# Refining a nanobody against a thermonuclease family protein

The target is a thermonuclease family protein from the Brucella/Ochrobactrum group, possibly one domain of a larger chain. The binding site consists mainly of strands and neighbouring loops.

Target sequence: MRETPSSSSFYAPSDAKTVTKPAKPSGSIAGRASVIDADTIEIHGQRIRIWGIDAPEGAQTCKDASGSEYRCGQIGSMKFASYLDEAQPIICAQRDVDRYSRIVASCVNTIGQDLATWLVRNGHALDWPMYSKGAYSRAQSEAKNRKAGIWQGTFVEPWEWRKLRKGAM

Starting nanobody: EVQLVESGGGLVQPGGSLTLSCAASGFTFSTYLLAWYRQAPGKKRELVAYITDDGDTYYMKSVKGRFTISRDNAKNSVYLQMNSLRAEDTAVYYCAAPGGGRPGFYWGQGTLVTVSS

Folding the sequences together gives this model.
């Protein structure tokens, strides 16, 4: 059973000028998706934050197996874009609206794969326990064991990286 | 508990028609998108069609013009009318819906459609 509608939510900024209604707490959105970054997509002008995961920021670097730095945020976004392009359209079920008025959703592609699971399993995003309650912990263990994506070397968790960056300013 | 139960599969001749049904329970059916996927032997599962809560439909190119998806919110059911069936439509057909409270979609166990002379 769906919860009662949220009292204060908006669709993403691309809709703000033309739509003033609160976002529906249990809506669905489907269509061709473009990648904004490794945890955010856009469908029909609506920004969608993928539920339960957190990806390295665009400016974030990681270390590869040899200890050399690489731009893991940008690489993850590029890998995600290639993955999505091969499996359109994308179907999303809204789970929430965040404090930035973005739709937060679980999404699947044309072959039935959950996008968050794919991102975590391939080491392009992390399970974010504050939100997911460990929903992607198995996928993350698989990525770590295979040394996939960011697990090929060392990295700072995206939520910690953001704190460190703000503290260095 | 969320359940999706497909029915209506069977053996049909090329050019024939078949209607698949999916009965849903355990969630608020009328507010969710419903989809049909299929998986042919040795192939990855693929989307066939979806219908939104507002009634908008989408069909993959391979089935557009031959298949029609519809829903009956009073009966918590989604249907797939399949016309002009071809051998390449042979597959297990799955009903799918997004699930509240957990990641991903709920899937039924599937119903087999065989198109053969």
């Amino acid at each position: 059973m769906r919860e009662t509608p949220s009292s204060s939510s908006f669709y993403a900024p691309s809709d703000a000028k033309t739509v003033t209604k609160p976002a529906k707490p249990s809506g669905s959105i489907a269509g061709r998706a473009s990648v904004i970054d490794a945890d955010t997509i856009e469908i029909h002008g609506q920004r969608i934050r993928i539920w339960g995961i957190d990806a390295p920021e665009g400016a974030q670097t990681c270390k590869d197996a040899s200890g050399s730095e690489y731009r893991c945020g940008q690489i993850g976004s590029m890998k995600f874009a290639s993955y999505l392009d091969e499996a359109q359209p994308i179907i999303c079920a809204q789970r929430d609206v965040d404090r930035y008025s973005r739709i937060v959703a679980s999404c699947v592609n044309t072959i039935g794969q959950d996008l968050a699971t794919w991102l975590v399993r391939n080491g392009h995003a992390l399970d974010w326990p504050m939100y997911s309650k460990g929903a992607y912990s198995r996928a993350q263990s698989e990525a770590k064991n295979r040394k996939a994506g960011i697990w090929q070397g060392t990295f700072v968790e995206p939520w910690e990286w953001r704190k460190l960056r703000k503290g260095a300013m | 508990e969320v359940q999706l139960v497909e029915s209506g599969g069977g053996l049909v001749q090329p050019g024939g028609s078949l209607t698949l049904s999916c009965a849903a329970s355990g969630f608020t059916f009328s507010t969710y998108l419903l989809a049909w996927y299929r998986q042919a032997p040795g192939k990855k599962r693929e989307l066939v069609a979806y219908i939104t809560d507002d009634g908008d439909t989408y069909y993959m190119k391979s089935v557009k013009g031959r298949f029609t998806i519809s829903r009956d919110n009073a009966k918590n059911s989604v249907y797939l009318q399949m016309n002009s069936l071809r051998a390449e439509d042979t597959a297990v057909y799955y009903c799918a819906a997004p699930g509240g409270g957990r990641p991903g979609f709920y899937w039924g166990q599937g119903t087999l459609v065989t198109v053969s002379s």

Numbering is sequential along each chain and follows no antibody scheme. All structures are computed, and each mutation's effect is inferred from a prediction rather than measured.

## 1. Gly100Pro/Phe105Gly

Gly100Pro/Phe105Gly, placed in CDR3 of the starting design, shifts predicted binding very favorably. Gly100 has no stable contact, whereas proline rests against target Ala93. Phe105 gives up its contacts with target Ile91 and Val108, and binder Pro98 moves from Ala93 onto that hydrophobic pair. The loop backbone gains a hydrogen bond to target Asp114 and loses one to Arg95.

Stiffening one point and freeing another may let the loop settle better, but neither mutation can be credited alone. Both are carried forward.

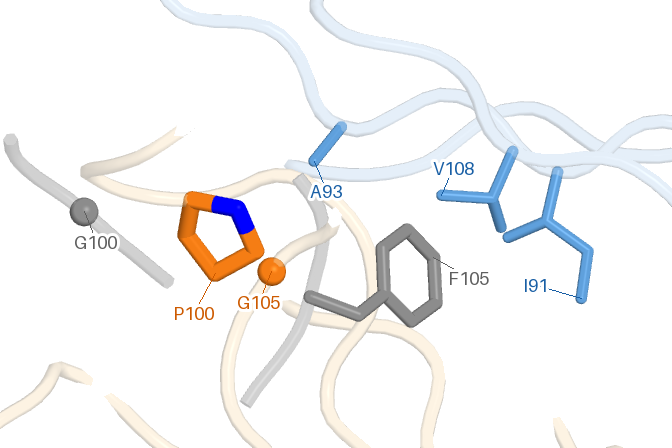
Gly100Pro/Phe105Gly, with old side chains in gray, new ones in orange, and target Ile91, Ala93 and Val108 in blue. The close-ups each come from a single predicted structure, whose polar contacts are dashed; the text goes by what most predictions agree on, which may be fewer bonds.

## 2. Tyr58Lys

Tyr58Lys, within CDR2, is predicted to disfavor binding. The tyrosine lies against target Pro89, while lysine finds no lasting partner. Binder Met60 now reaches Pro89 but apparently cannot replace the aromatic ring, so Tyr58 stays.

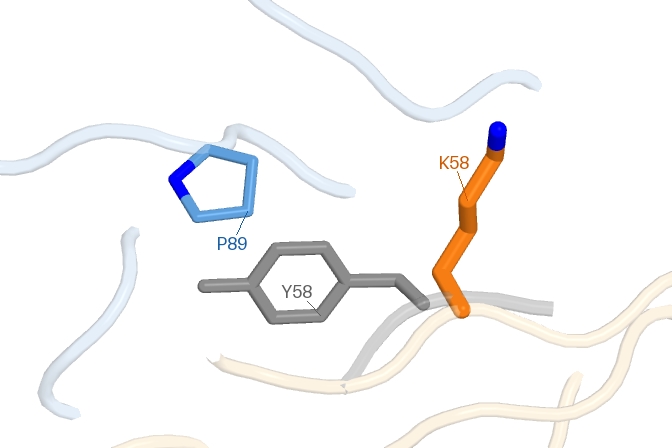
Tyr58Lys beside target Pro89.

## 3. Gly104Asn

In the model, Gly104Asn is a large loss for binding. Both versions of this CDR3 residue hydrogen-bond with target Asp114, but in the mutant, binder Pro103 loses contact with target Ala135. The loop may depend on the small size or backbone freedom of glycine, which is retained.

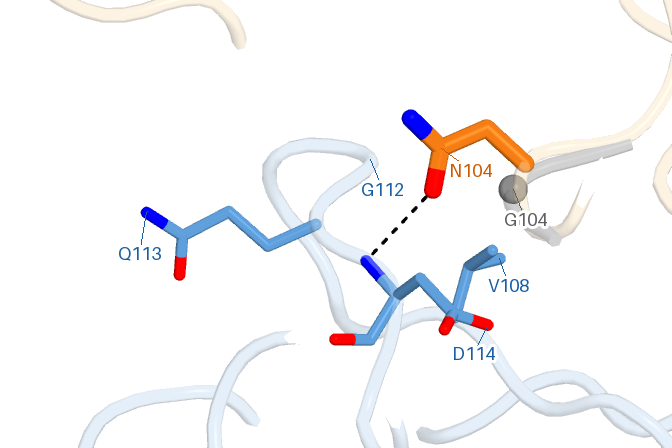
Gly104Asn near target Val108, Gly112, Gln113 and Asp114.

## 4. Pro98Phe

Predicted binding by the Pro98Phe mutant surpasses that of the best design so far. Both residues touch target Ile91 and Val108, but the larger phenyl ring probably covers them more fully. Elsewhere in CDR3, the backbones of Pro100 and Gly101 gain hydrogen bonds to target Arg95, and Pro103 trades target Ala135 for Trp51. Binder Leu33 loses a backbone hydrogen bond to target Ser28. Phe98 is carried forward.

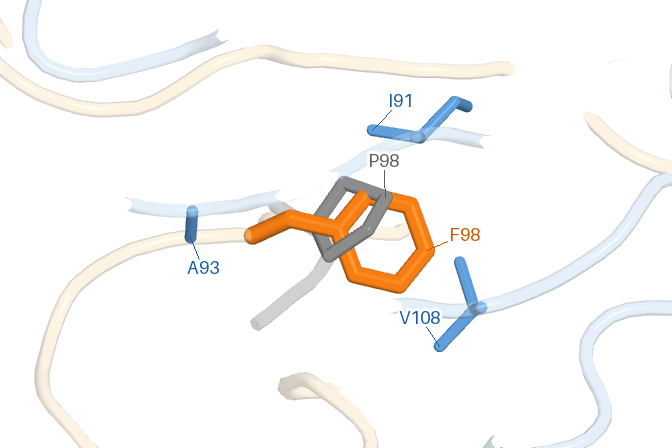
Pro98Phe with target Ile91, Ala93 and Val108.

## 5. Asp56Ile

Asp56Ile, placed in the best design so far, leaves predicted binding about where it was. Neither side chain at this CDR2 position steadily engages the target, which probably explains why removing the charge matters little. The mutation is not adopted.

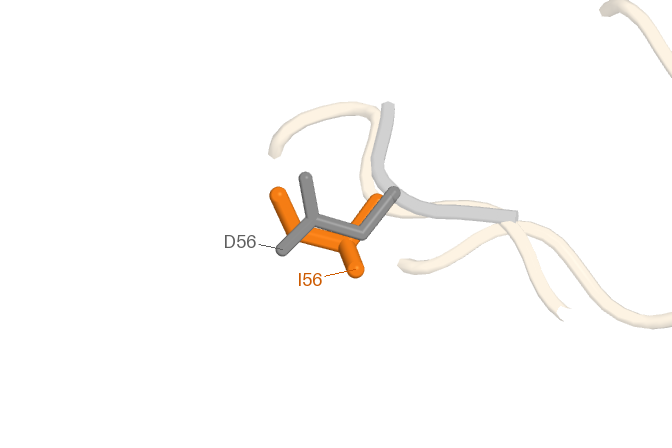
Asp56Ile, with no target residue close enough to draw.

## 6. Asp53Arg

Asp53Arg, within CDR2, has a roughly neutral influence on modelled binding. Aspartate hydrogen-bonds to target Ser26, Ser28 and the Gly27 backbone, while arginine bonds only to the Ser26 backbone. These bonds may contribute little overall because water competes for the same groups. Asp53 stays.

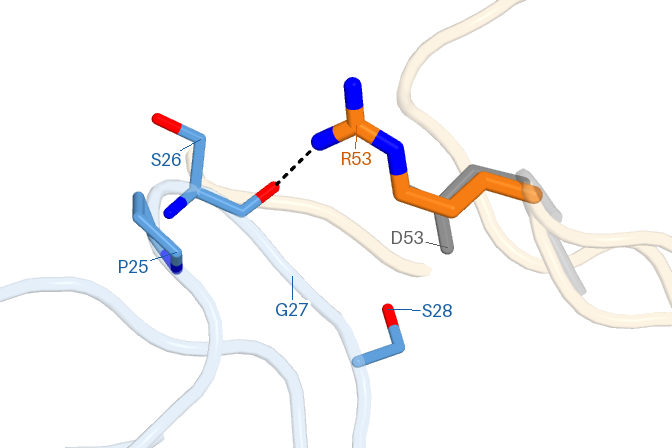
Asp53Arg beside target Pro25, Ser26, Gly27 and Ser28.

## 7. Phe98Tyr

Phe98Tyr is a predicted loss for binding. The ring still meets target Ile91 and Val108, but binder Tyr37 loses its hydrogen bond to the backbone of target Asn109. The added hydroxyl may fit poorly in this nonpolar setting and disturb its neighbours. Phenylalanine is kept.

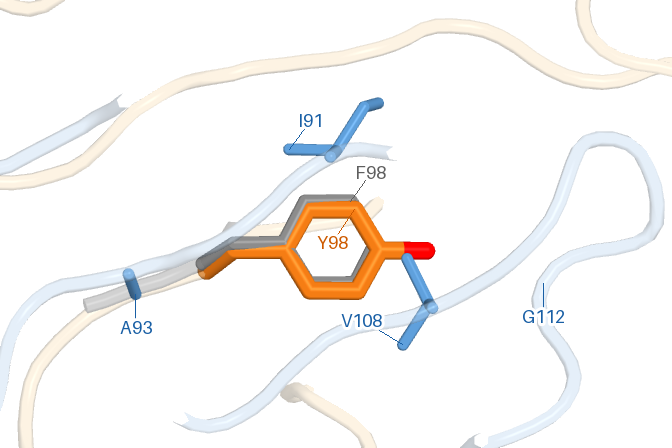
Phe98Tyr among target Ile91, Ala93, Val108 and Gly112.

## 8. Pro103Ile

Computed binding by the Pro103Ile mutant trails that of the best design so far. Either CDR3 residue sits against target Trp51 and Tyr136, so the contacts do not explain the difference. Proline, which is retained, may help by restraining the loop.

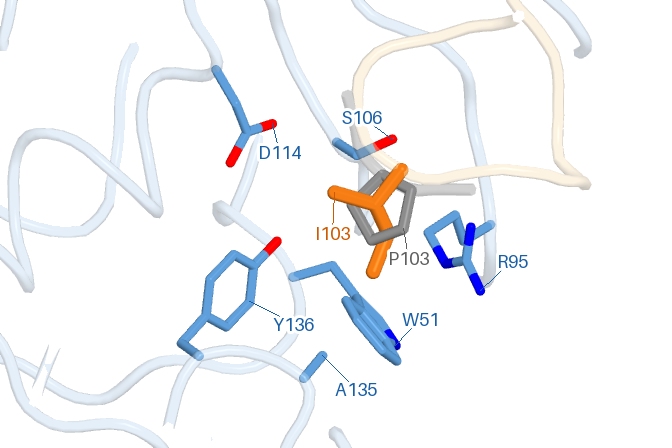
Pro103Ile with nearby target residues, including Trp51 and Tyr136.

## 9. Leu33Val

Leu33Val, introduced into CDR1, leaves predicted binding essentially unchanged. The shorter side chain no longer reaches target Ser28 but still touches Ile91, suggesting that the hydrophobic contact suffices. Leu33 remains.

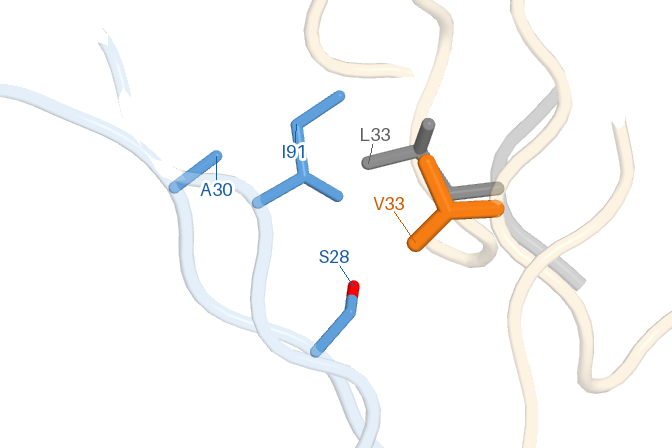
Leu33Val near target Ser28, Ala30 and Ile91.

## 10. Thr31Ser/Phe98Tyr

Thr31Ser/Phe98Tyr, spanning CDR1 and CDR3, disfavors binding in the model. Neither residue at binder position 31 makes a persistent contact. Tyr98 keeps the contacts with target Ile91 and Val108, but the bond from binder Tyr37 to target Asn109 again disappears. Since Phe98Tyr does the same alone, it is the likely cause. Neither mutation is kept.

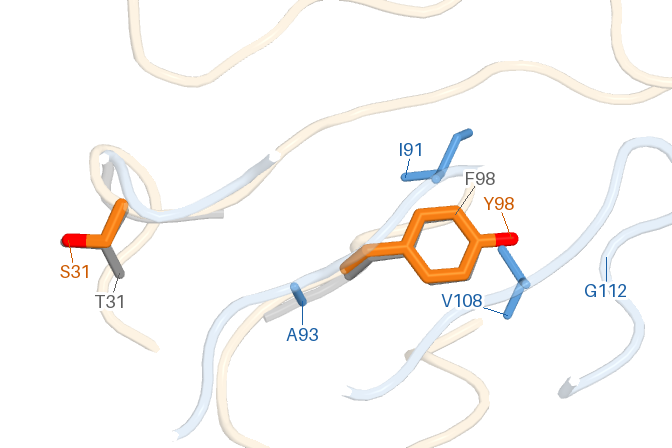
Thr31Ser/Phe98Tyr with target Ile91, Ala93, Val108 and Gly112.

## 11. Asp53Arg/Gly104Tyr

Asp53Arg/Gly104Tyr amounts to a loss for predicted binding. Arg53 again bonds only to the backbone of target Ser26. Gly104 merely grazes target Val108 and Asp114, whereas tyrosine hydrogen-bonds to Asp114 and Tyr136. However, the nanobody shifts position, and its Tyr37 and Pro100 lose their bonds to target Asn109 and Arg95, respectively.

Because Asp53Arg alone is about neutral, the bulk of Tyr104 is probably responsible. New local bonds need not repay disruption elsewhere, and the pair is discarded.

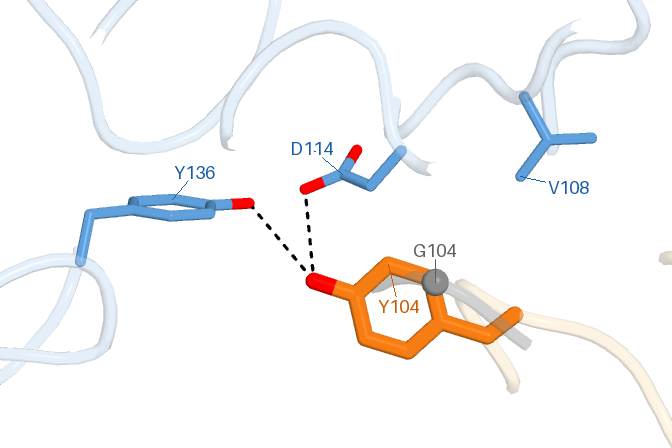
Gly104Tyr with target Val108, Asp114 and Tyr136.

## 12. Phe98Leu/Pro100Gly

Modelled binding by the Phe98Leu/Pro100Gly mutant falls short of that of the best design so far. Leucine still touches target Ile91 and Val108, and glycine preserves the backbone bond to target Arg95, so the contacts offer no explanation. A smaller hydrophobic surface, a looser loop or both could be responsible. Phe98 and Pro100 stay.

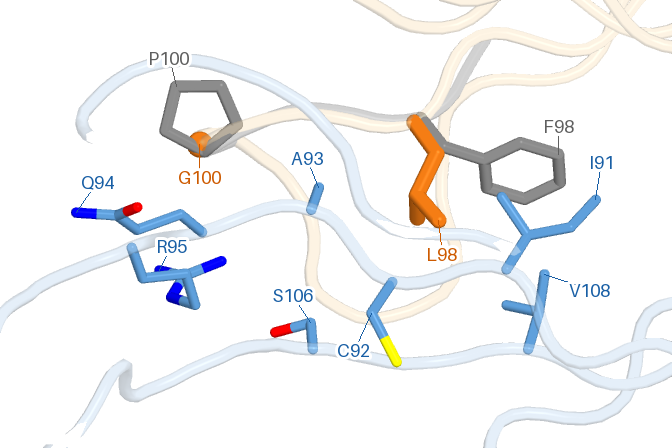
Phe98Leu/Pro100Gly near target residues including Ile91, Ala93, Arg95 and Val108.

## 13. Tyr50Val

Tyr50Val, placed in CDR2, leaves expected binding much as it was. Valine, like tyrosine, contacts target Ala30 and Ile91. Binder Tyr37, Thr52 and Tyr58 pick up contacts that may compensate for its smaller size, although Pro103 parts from target Trp51. The mutation is not adopted.

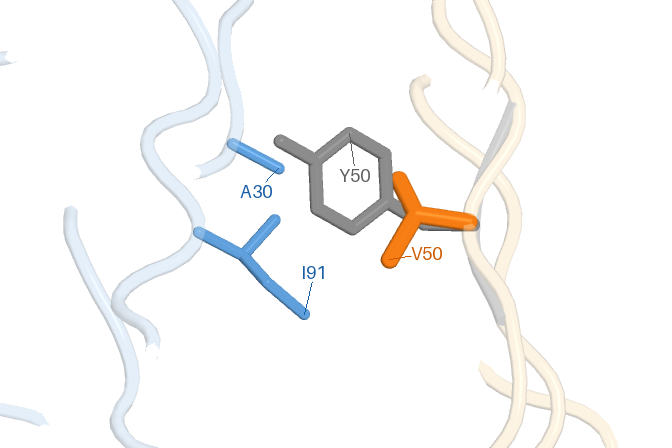
Tyr50Val beside target Ala30 and Ile91, with the old binder superimposed on the new pose.

## 14. Tyr50Asn

Tyr50Asn, at the same position, strongly disfavors predicted binding. Asparagine keeps the contact with target Ile91 but loses Ala30. Since the similarly small valine is tolerated, the likely problem is a polar amide facing a nonpolar surface. Tyr50 stays.

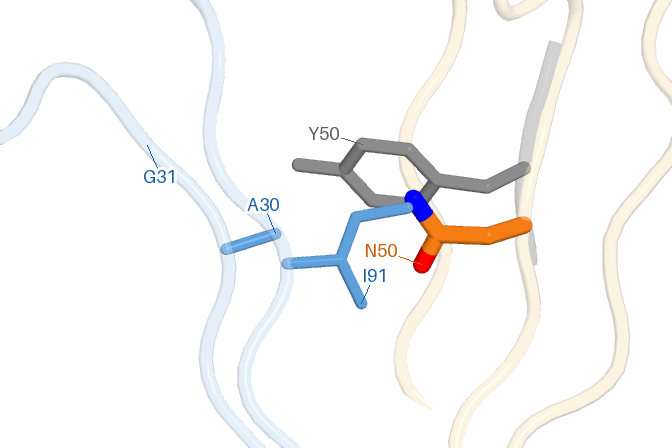
Tyr50Asn near target Ala30, Gly31 and Ile91.

## 15. Gly99Phe

Gly99Phe, in CDR3, is a large loss for computed binding. Glycine only brushes target Ala93 and Arg95, and phenylalanine only skims Ala93 and Ser106. Binder Pro100 gains packing against target Arg95, but Gly101 loses its backbone bond to that residue. The ring probably distorts the loop without finding a pocket, and the mutant is set aside.

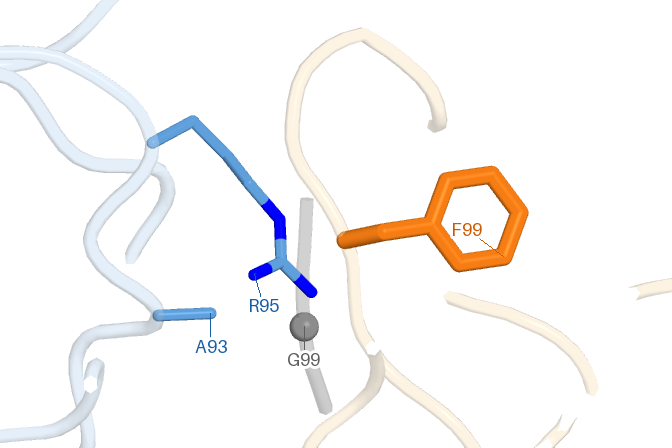
Gly99Phe beside target Ala93 and Arg95.

## The final design and what the target wants

The best design overall is mutant 4, which carries Pro98Phe/Gly100Pro/Phe105Gly. It is predicted to bind far better than the starting nanobody, and its interface is modelled with confidence.

Final sequence: EVQLVESGGGLVQPGGSLTLSCAASGFTFSTYLLAWYRQAPGKKRELVAYITDDGDTYYMKSVKGRFTISRDNAKNSVYLQMNSLRAEDTAVYYCAAFGPGRPGGYWGQGTLVTVSS

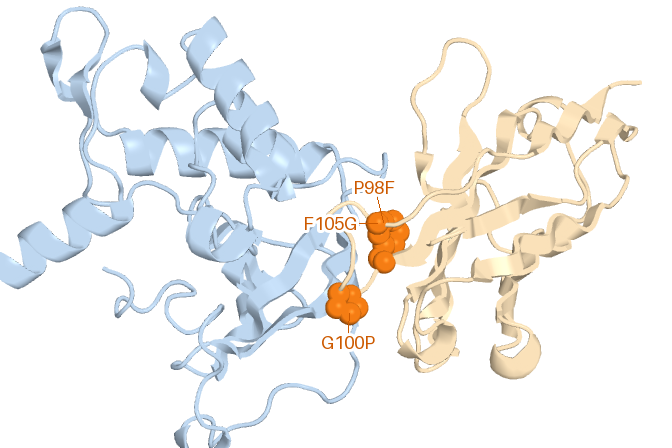
The final complex, with the target in pale blue, the binder in pale orange and the mutated side chains as orange spheres.

The predictions favor nonpolar coverage of target Ile91 and its neighbours Ala30, Pro89 and Val108. On the binder, this means phenylalanine at 98, a hydrophobic surface such as tyrosine or valine at 50, leucine or valine at 33, and tyrosine at 58. Framework residues Tyr37, Arg45, Leu47 and Trp107 engage the target loop from Asn109 to Gly112, although no mutant tests them directly.

In CDR3, the predictions favor glycine at 99 and 104, Pro103 against target Trp51 and Tyr136, and Pro100 together with Gly105, with the loop backbone hydrogen-bonded to target Arg95. Binder positions 53 and 56 tolerate the substitutions tried. The changes to avoid, according to the model, are larger residues at 99 or 104, a ring hydroxyl at 98, a polar amide at 50, lysine at 58 and isoleucine at 103.